# Mutating a nanobody against an HPr family phosphocarrier protein

The target was an HPr family phosphocarrier protein from Eubacteriales: MKDFEYTVQDQLGIHARPAGQIAKLAKAHPDCEISFAKIGGSKTANAARVMALMSLGAKPGDVLHITVEGANEESVTTAMQELLNNEKL

The starting binder was a nanobody (VHH) of 119 residues: QVQLQESGGGLVQAGGSLRLSCAASGITFSKNHMAWYRQTPGKQRERIAIIIRSGNTVYVDSVKGRFTISRDDAKNTMYLQMNSLIPEDTAVYYCNLIKPLRRGLADFWGRGTQVTVSS

The two are predicted to dock like this:
């Protein structure tokens, strides 16, 4: 298992565009389970599910905890970090 | 069994300072996130500061510049330095440890310590 933190920058949080991008990456790697959780929240989202991601209610300044577990978890973790940073979630 | 114990609360005049501490047993702070919350009667607990396991910190706007969260993993202790206190800071302050899991997070809570700021 690999994990990391990401601080939300997007003024709309995890809305449809970033949720779709995250889910697309997660679906491209079905041998990995990817989860998102917000520190201070009670929900955990499967990253392949757009509605679950949006339901976290993430806002700018919130800290997300992301886990990646499975085959190729190191490369998938790097890809997720790059996606979040490049798209300035 | 995990236990968190806050200390350092009390009565202080406006403009004063307090330092809160949180000590843990049954779990170590390393590899975990720590936070301070506060709660006034009739309201939900409010997260006011986080220090993540990497050491990065995030504060709510109402305490930025006045409060400093820190951790000493070797002593298994977290701190909240509270300066320039105002009556609106009166609340019960809770220590929170957040443990990353394979899926999601587990929260552990202290019993809270009262801070009262008089005008």

Residues are numbered sequentially along each chain, without an antibody numbering scheme. Every structure and binding effect described here is a computational prediction, and none was measured.

The site lay mostly on the target's strands and nearby loops. It combined acidic residues (D3, E5, E33, D62 and E69) with a less polar patch around A37, I39, V63 and H65.

In the starting model, the binder's CDR1 residue H33 hydrogen-bonded to target E5 and H65. In CDR2, I52 rested on target E5, and R53 formed salt bridges with target D3 and E5. Framework residue R47 paired with target D62. From CDR3, I98, P100 and L105 covered target A37, I39 and H65 between them, while R102 and R103 paired with target E69 and E33, respectively.

Each trial mutated the best design so far, called the incumbent, and was compared with it. All mutations are in the binder.

## Trial 1: I52T

I52T was predicted to make the nanobody a better binder than the starting design. In CDR2, I52 had lain against target E5, whereas the smaller T52 only grazed target V63. These contacts do not explain the gain, although a polar side chain may be easier to accommodate beside a carboxylate. I52T was carried forward.

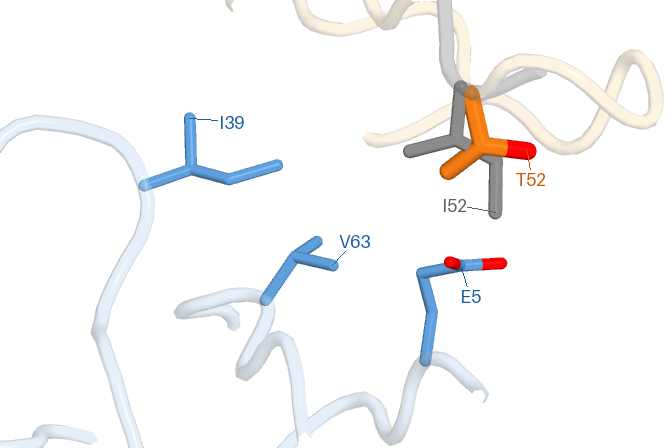
I52T near target E5, I39 and V63, with the old side chain in gray, the new one in orange and target residues in blue. Dashes in these pictures mark polar contacts in a single prediction; some don't hold up in repeat predictions, and the text doesn't count them.

## Trial 2: G104L

The predicted affinity with G104L trailed that of the incumbent. G104, in CDR3, had brushed target S35, A37 and T44; leucine kept only the slight contact with T44. Binder R103 gained a backbone hydrogen bond to target T44, but binder R102 lost its own to target T67. Glycine permits unusual backbone angles, so replacing it may have shifted the loop. G104 stayed.

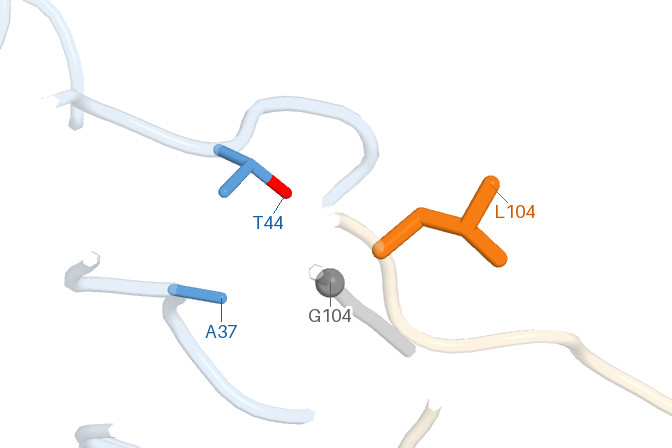
G104L beside target A37 and T44.

## Trial 3: F29I and R53Y

Modelled against the target, the variant with F29I and R53Y gained affinity. Position 29, in CDR1, had no lasting target contact with either residue. In CDR2, R53 gave up its salt bridges to target D3 and E5. Y53 instead hydrogen-bonded to D3, including its backbone, and lay against D3 and target H65.

Binder T52 and S54 both gained hydrogen bonds to target E5, and T52 took up packing against it while binder H33 ceased to. Neutral donors thus appeared to be workable partners for this glutamate. Neither mutation can be credited alone, and both entered the incumbent.

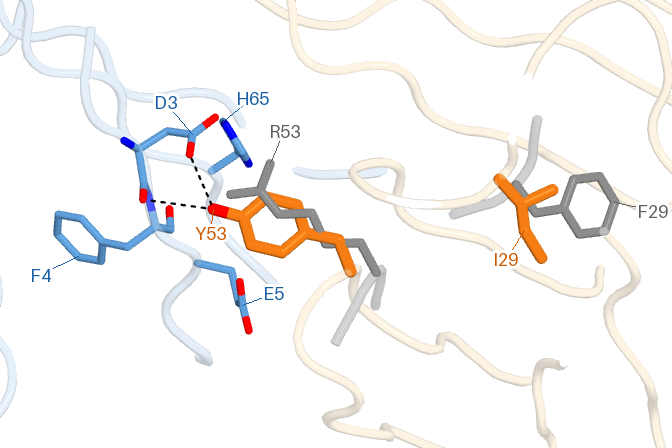
R53Y and F29I, shown with target D3, F4, E5 and H65.

## Trial 4: S54T

In the prediction, the sequence containing S54T bound about as tightly as the incumbent. Threonine preserved the hydroxyl at this CDR2 position, along with its hydrogen bond to target E5. It also packed against E5, but the added methyl group brought no evident benefit. The incumbent kept S54.

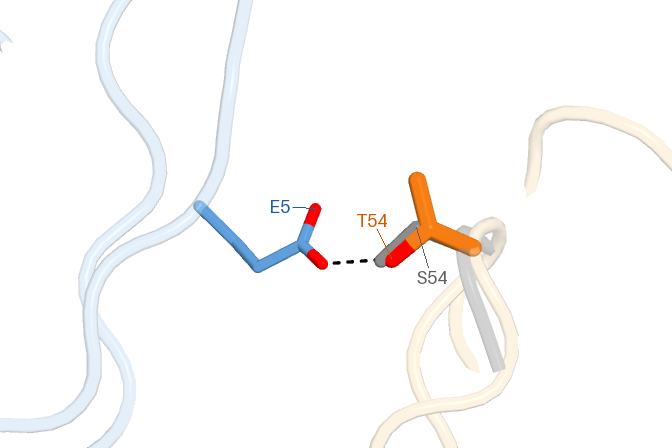
S54T next to target E5.

## Trial 5: S54G

With S54G, the binder was expected to hold the target less tightly. Glycine removed the hydroxyl, leaving only a glancing contact with target E5 in place of the hydrogen bond. Read alongside the threonine result, this suggested that the hydroxyl was the useful part of the side chain. S54G was dropped.

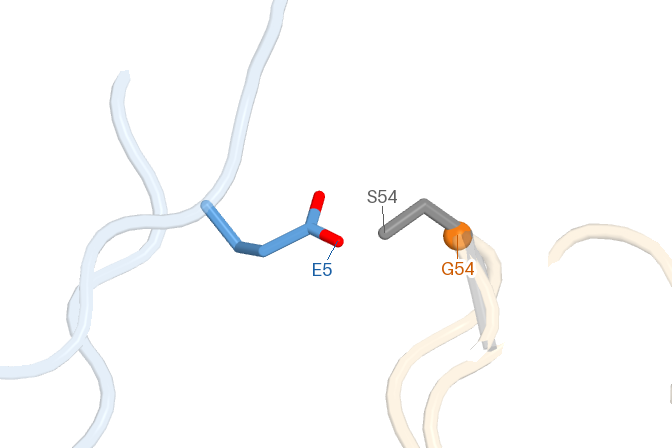
S54G next to target E5.

## Trial 6: T52E

Under T52E, the computed affinity fell steeply. T52 had hydrogen-bonded to target E5, and glutamate placed a second negative charge close to it. E52 did lie against target E5 and V63 and hydrogen-bond to target T7, and binder H33 again packed on E5.

However, binder N56 lost a hydrogen bond to E5, binder R102 lost its backbone bond to target T67, and binder R103 no longer packed against target E33. Charge repulsion probably outweighed the new contacts. T52 was retained.

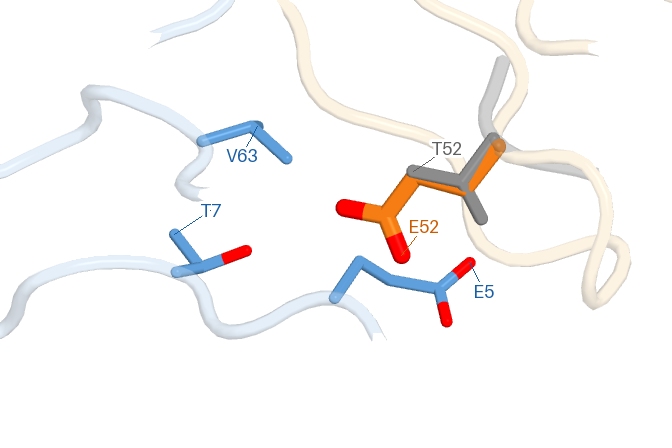
T52E among target E5, T7 and V63.

## Trial 7: S54D

Against the incumbent, S54D was predicted to leave a much poorer binder. Aspartate replaced the serine's hydrogen bond to target E5 with a nearby like charge. The penalty was larger than with glycine, suggesting that repulsion added to the cost of losing the bond. The incumbent was unchanged.

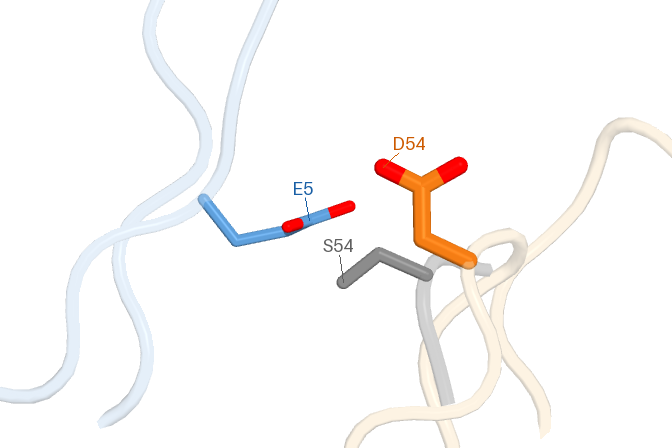
S54D beside target E5.

## Trial 8: V58F

The modelled affinity conferred by V58F fell far short of the incumbent's. V58, in CDR2, had lightly touched target T7, G61 and V63. Phenylalanine pressed more fully against T7 and V63, but binder I50 lost its packing on V63. The bulky ring may have displaced a neighbour that already fitted well, so more contact at one position need not improve the whole interface. V58 stayed.

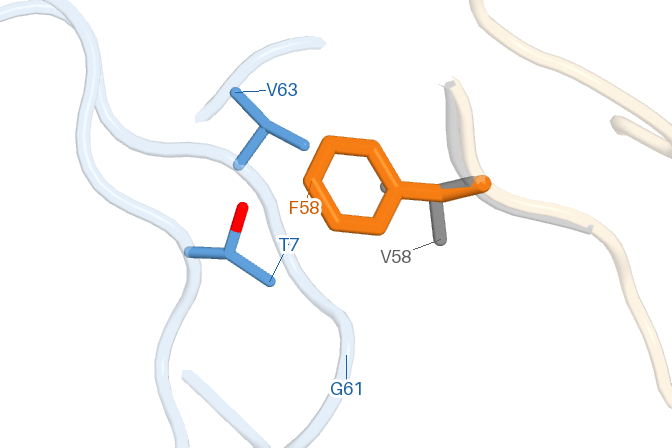
V58F with target T7, G61 and V63.

## Trial 9: I98L

The I98L variant showed a large loss in predicted affinity. Both isoleucine and leucine at this CDR3 position rested on target I39, and the only contact lost was the packing of binder R103 against target E33. That hardly explains so large an effect. Isoleucine branches nearer the backbone, which may have helped set the shape of the loop. I98 was kept.

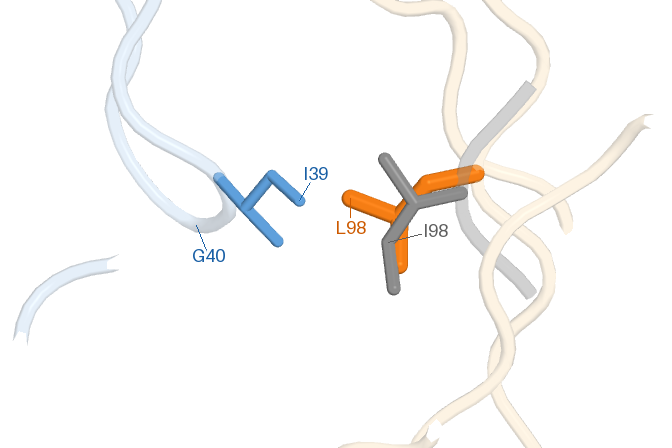
I98L near target I39 and G40.

## Trial 10: Y53N and S54R

The sequence containing Y53N and S54R bound far more loosely in the model. N53 lost the tyrosine's hydrogen bonds to target D3 and its packing on D3 and target H65, and merely skimmed target E5. R54 replaced the serine's hydrogen bond to E5 with a salt bridge.

Binder H33 regained packing on E5, but binder T52 and N56 lost their hydrogen bonds to it, and the backbone bond from binder R102 to target T67 disappeared. The two mutations cannot be separated, but the new salt bridge evidently did not cover the losses. Neither was carried forward.

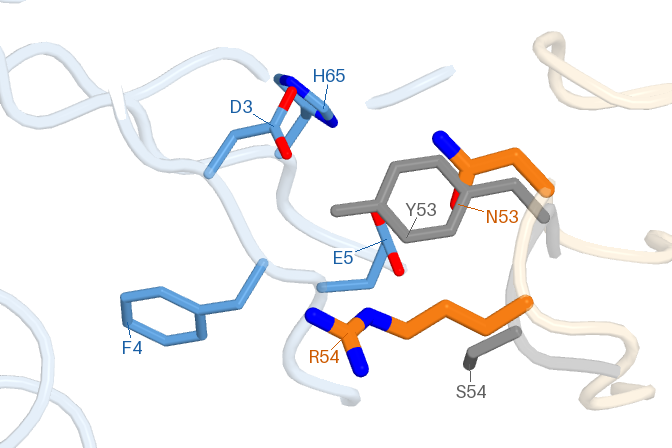
Y53N and S54R with target D3, F4, E5 and H65.

## Trial 11: G104N

With G104N, the binder was expected to grip the target much less firmly. Like leucine, asparagine kept only a faint contact with target T44. Binder I50 lost its packing on target I39, and binder R103 its packing on target E33. A polar and a nonpolar replacement had now both fared worse, which pointed to a need for glycine's small size or flexibility. G104 remained.

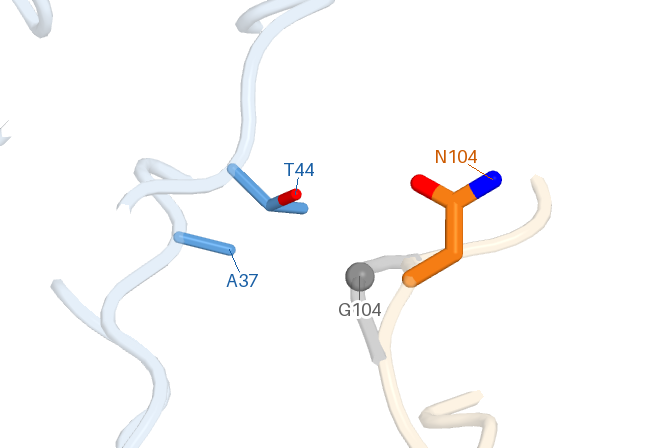
G104N beside target A37 and T44.

## Trial 12: Y53F

Under Y53F, the predicted affinity rose. Removing the tyrosine's hydroxyl came with the loss of the hydrogen bonds to target D3, but the ring now lay across target F4 and E5 as well as D3 and H65. Broad packing apparently mattered more here than those bonds, whose partners could also be satisfied by water. This variant became the incumbent.

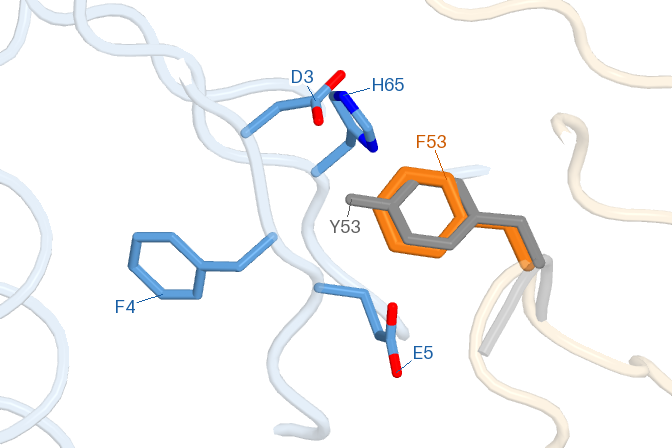
Y53F with target D3, F4, E5 and H65.

## Trial 13: F53Y and S54Y

Together, F53Y and S54Y were predicted to leave a far poorer binder than the incumbent. Y53 hydrogen-bonded to target D3, but its packing narrowed to that residue alone. Y54 reached the D3 backbone and lay against target E5, without the serine's hydrogen bond to E5.

Binder I50 also lost packing on target I39, and binder R102 its backbone bond to target T67. Trial 12 had already favored phenylalanine over tyrosine at 53, and a second ring next door may have added crowding. Both mutations were discarded.

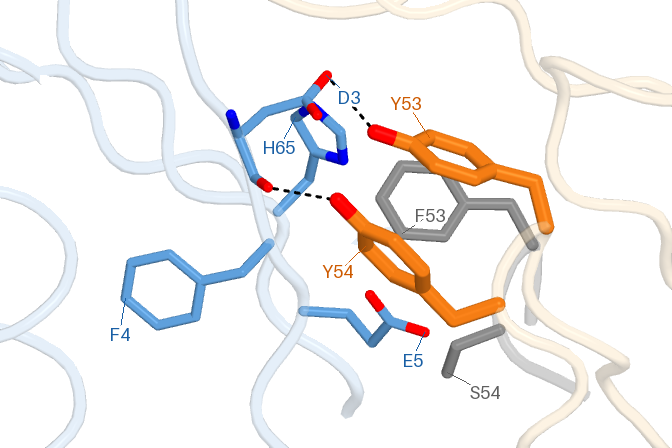
F53Y and S54Y with target D3, F4, E5 and H65.

## Trial 14: F53L

The computed affinity with F53L was below that of the incumbent. Leucine only brushed target E5 and H65, where the ring had covered these and target D3 and F4. Binder H33 regained packing on E5, but the hydrogen bonds from binder N56 to E5 and from binder R102 to target T67 were lost. Hydrophobicity alone seemed insufficient without the broad, flat ring. F53 stayed.

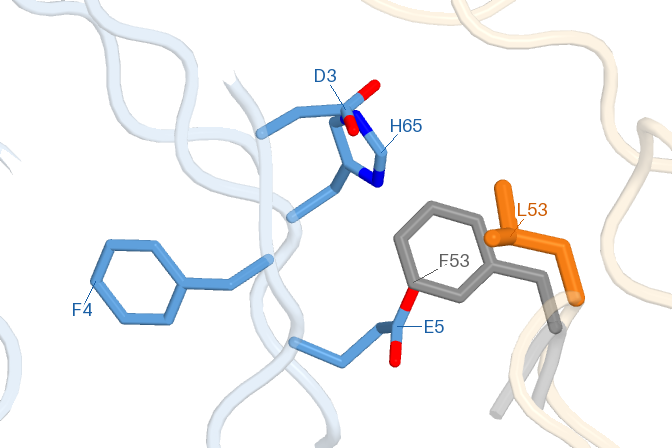
F53L with target D3, F4, E5 and H65.

## Trial 15: G104K

The G104K variant lost affinity in the prediction. Glycine had lightly touched target A37 and T44; lysine grazed only T44 and found no acidic partner. As with leucine, binder R103 gained a backbone hydrogen bond to T44 while binder R102 lost its own to target T67. Binder I50 also came away from target I39. This again suggested that a side chain at 104 disturbed the loop, and glycine was kept.

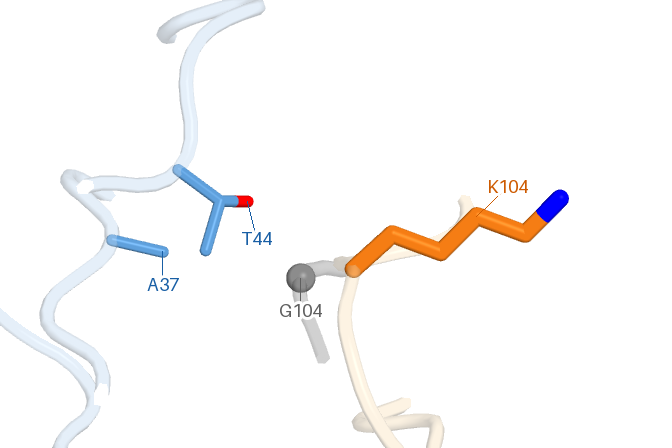
G104K beside target A37 and T44.

## Trial 16: P100M

The sequence containing P100M was predicted to bind much more loosely. Methionine rested on target H65, as proline had, but the backbone hydrogen bond from binder R102 to target T67 was lost. Proline restricts backbone rotation and may have held CDR3 in a shape suited to the site. The incumbent kept P100.

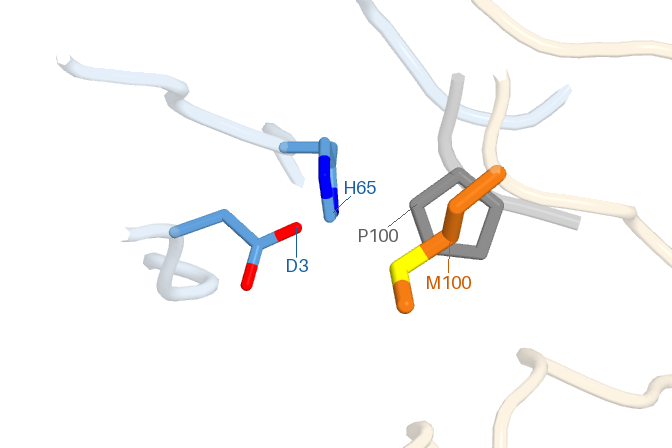
P100M near target D3 and H65.

## The resulting design

The best design overall came from trial 12: QVQLQESGGGLVQAGGSLRLSCAASGITISKNHMAWYRQTPGKQRERIAIITFSGNTVYVDSVKGRFTISRDDAKNTMYLQMNSLIPEDTAVYYCNLIKPLRRGLADFWGRGTQVTVSS

It differed from the start by F29I, I52T and R53F. It was predicted to bind far better than the starting nanobody, and its interface was modelled with confidence.

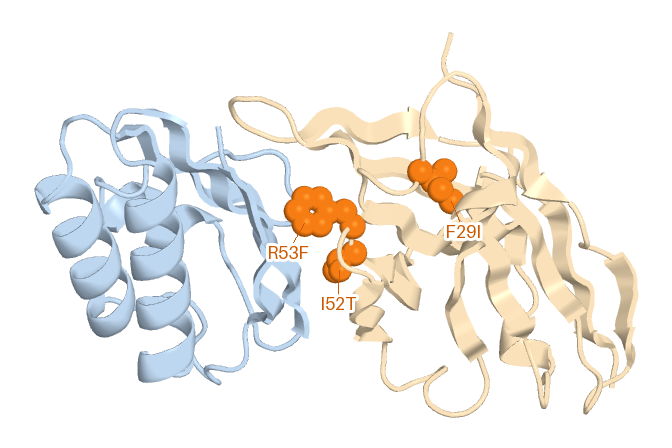
The whole final complex, with the target in pale blue, the binder in pale orange and the side chains that differ from the start as orange spheres.

## What this target wants from a binder

The predictions favored small, neutral hydrogen-bond donors around target E5, supplied by binder T52, S54 and N56, with threonine tolerated at 54. At binder position 53 they favored phenylalanine, lying across target D3, F4, E5 and H65. The separate contribution of binder I29 remained unknown.

Binder H33, I50, I98, P100 and L105 covered the patch formed by target A37, I39, V63 and H65. Binder R47, R102 and R103 paired with target D62, E69 and E33, respectively. Of these positions, only 98 and 100 were varied, and the models preferred the original isoleucine and proline.

The predictions argued against acidic residues at binder positions 52 and 54, a bulky ring at 58, and replacing glycine at 104. Overall, they favored a CDR2 that offered hydroxyls and one flat ring, beside a CDR3 left in its original form.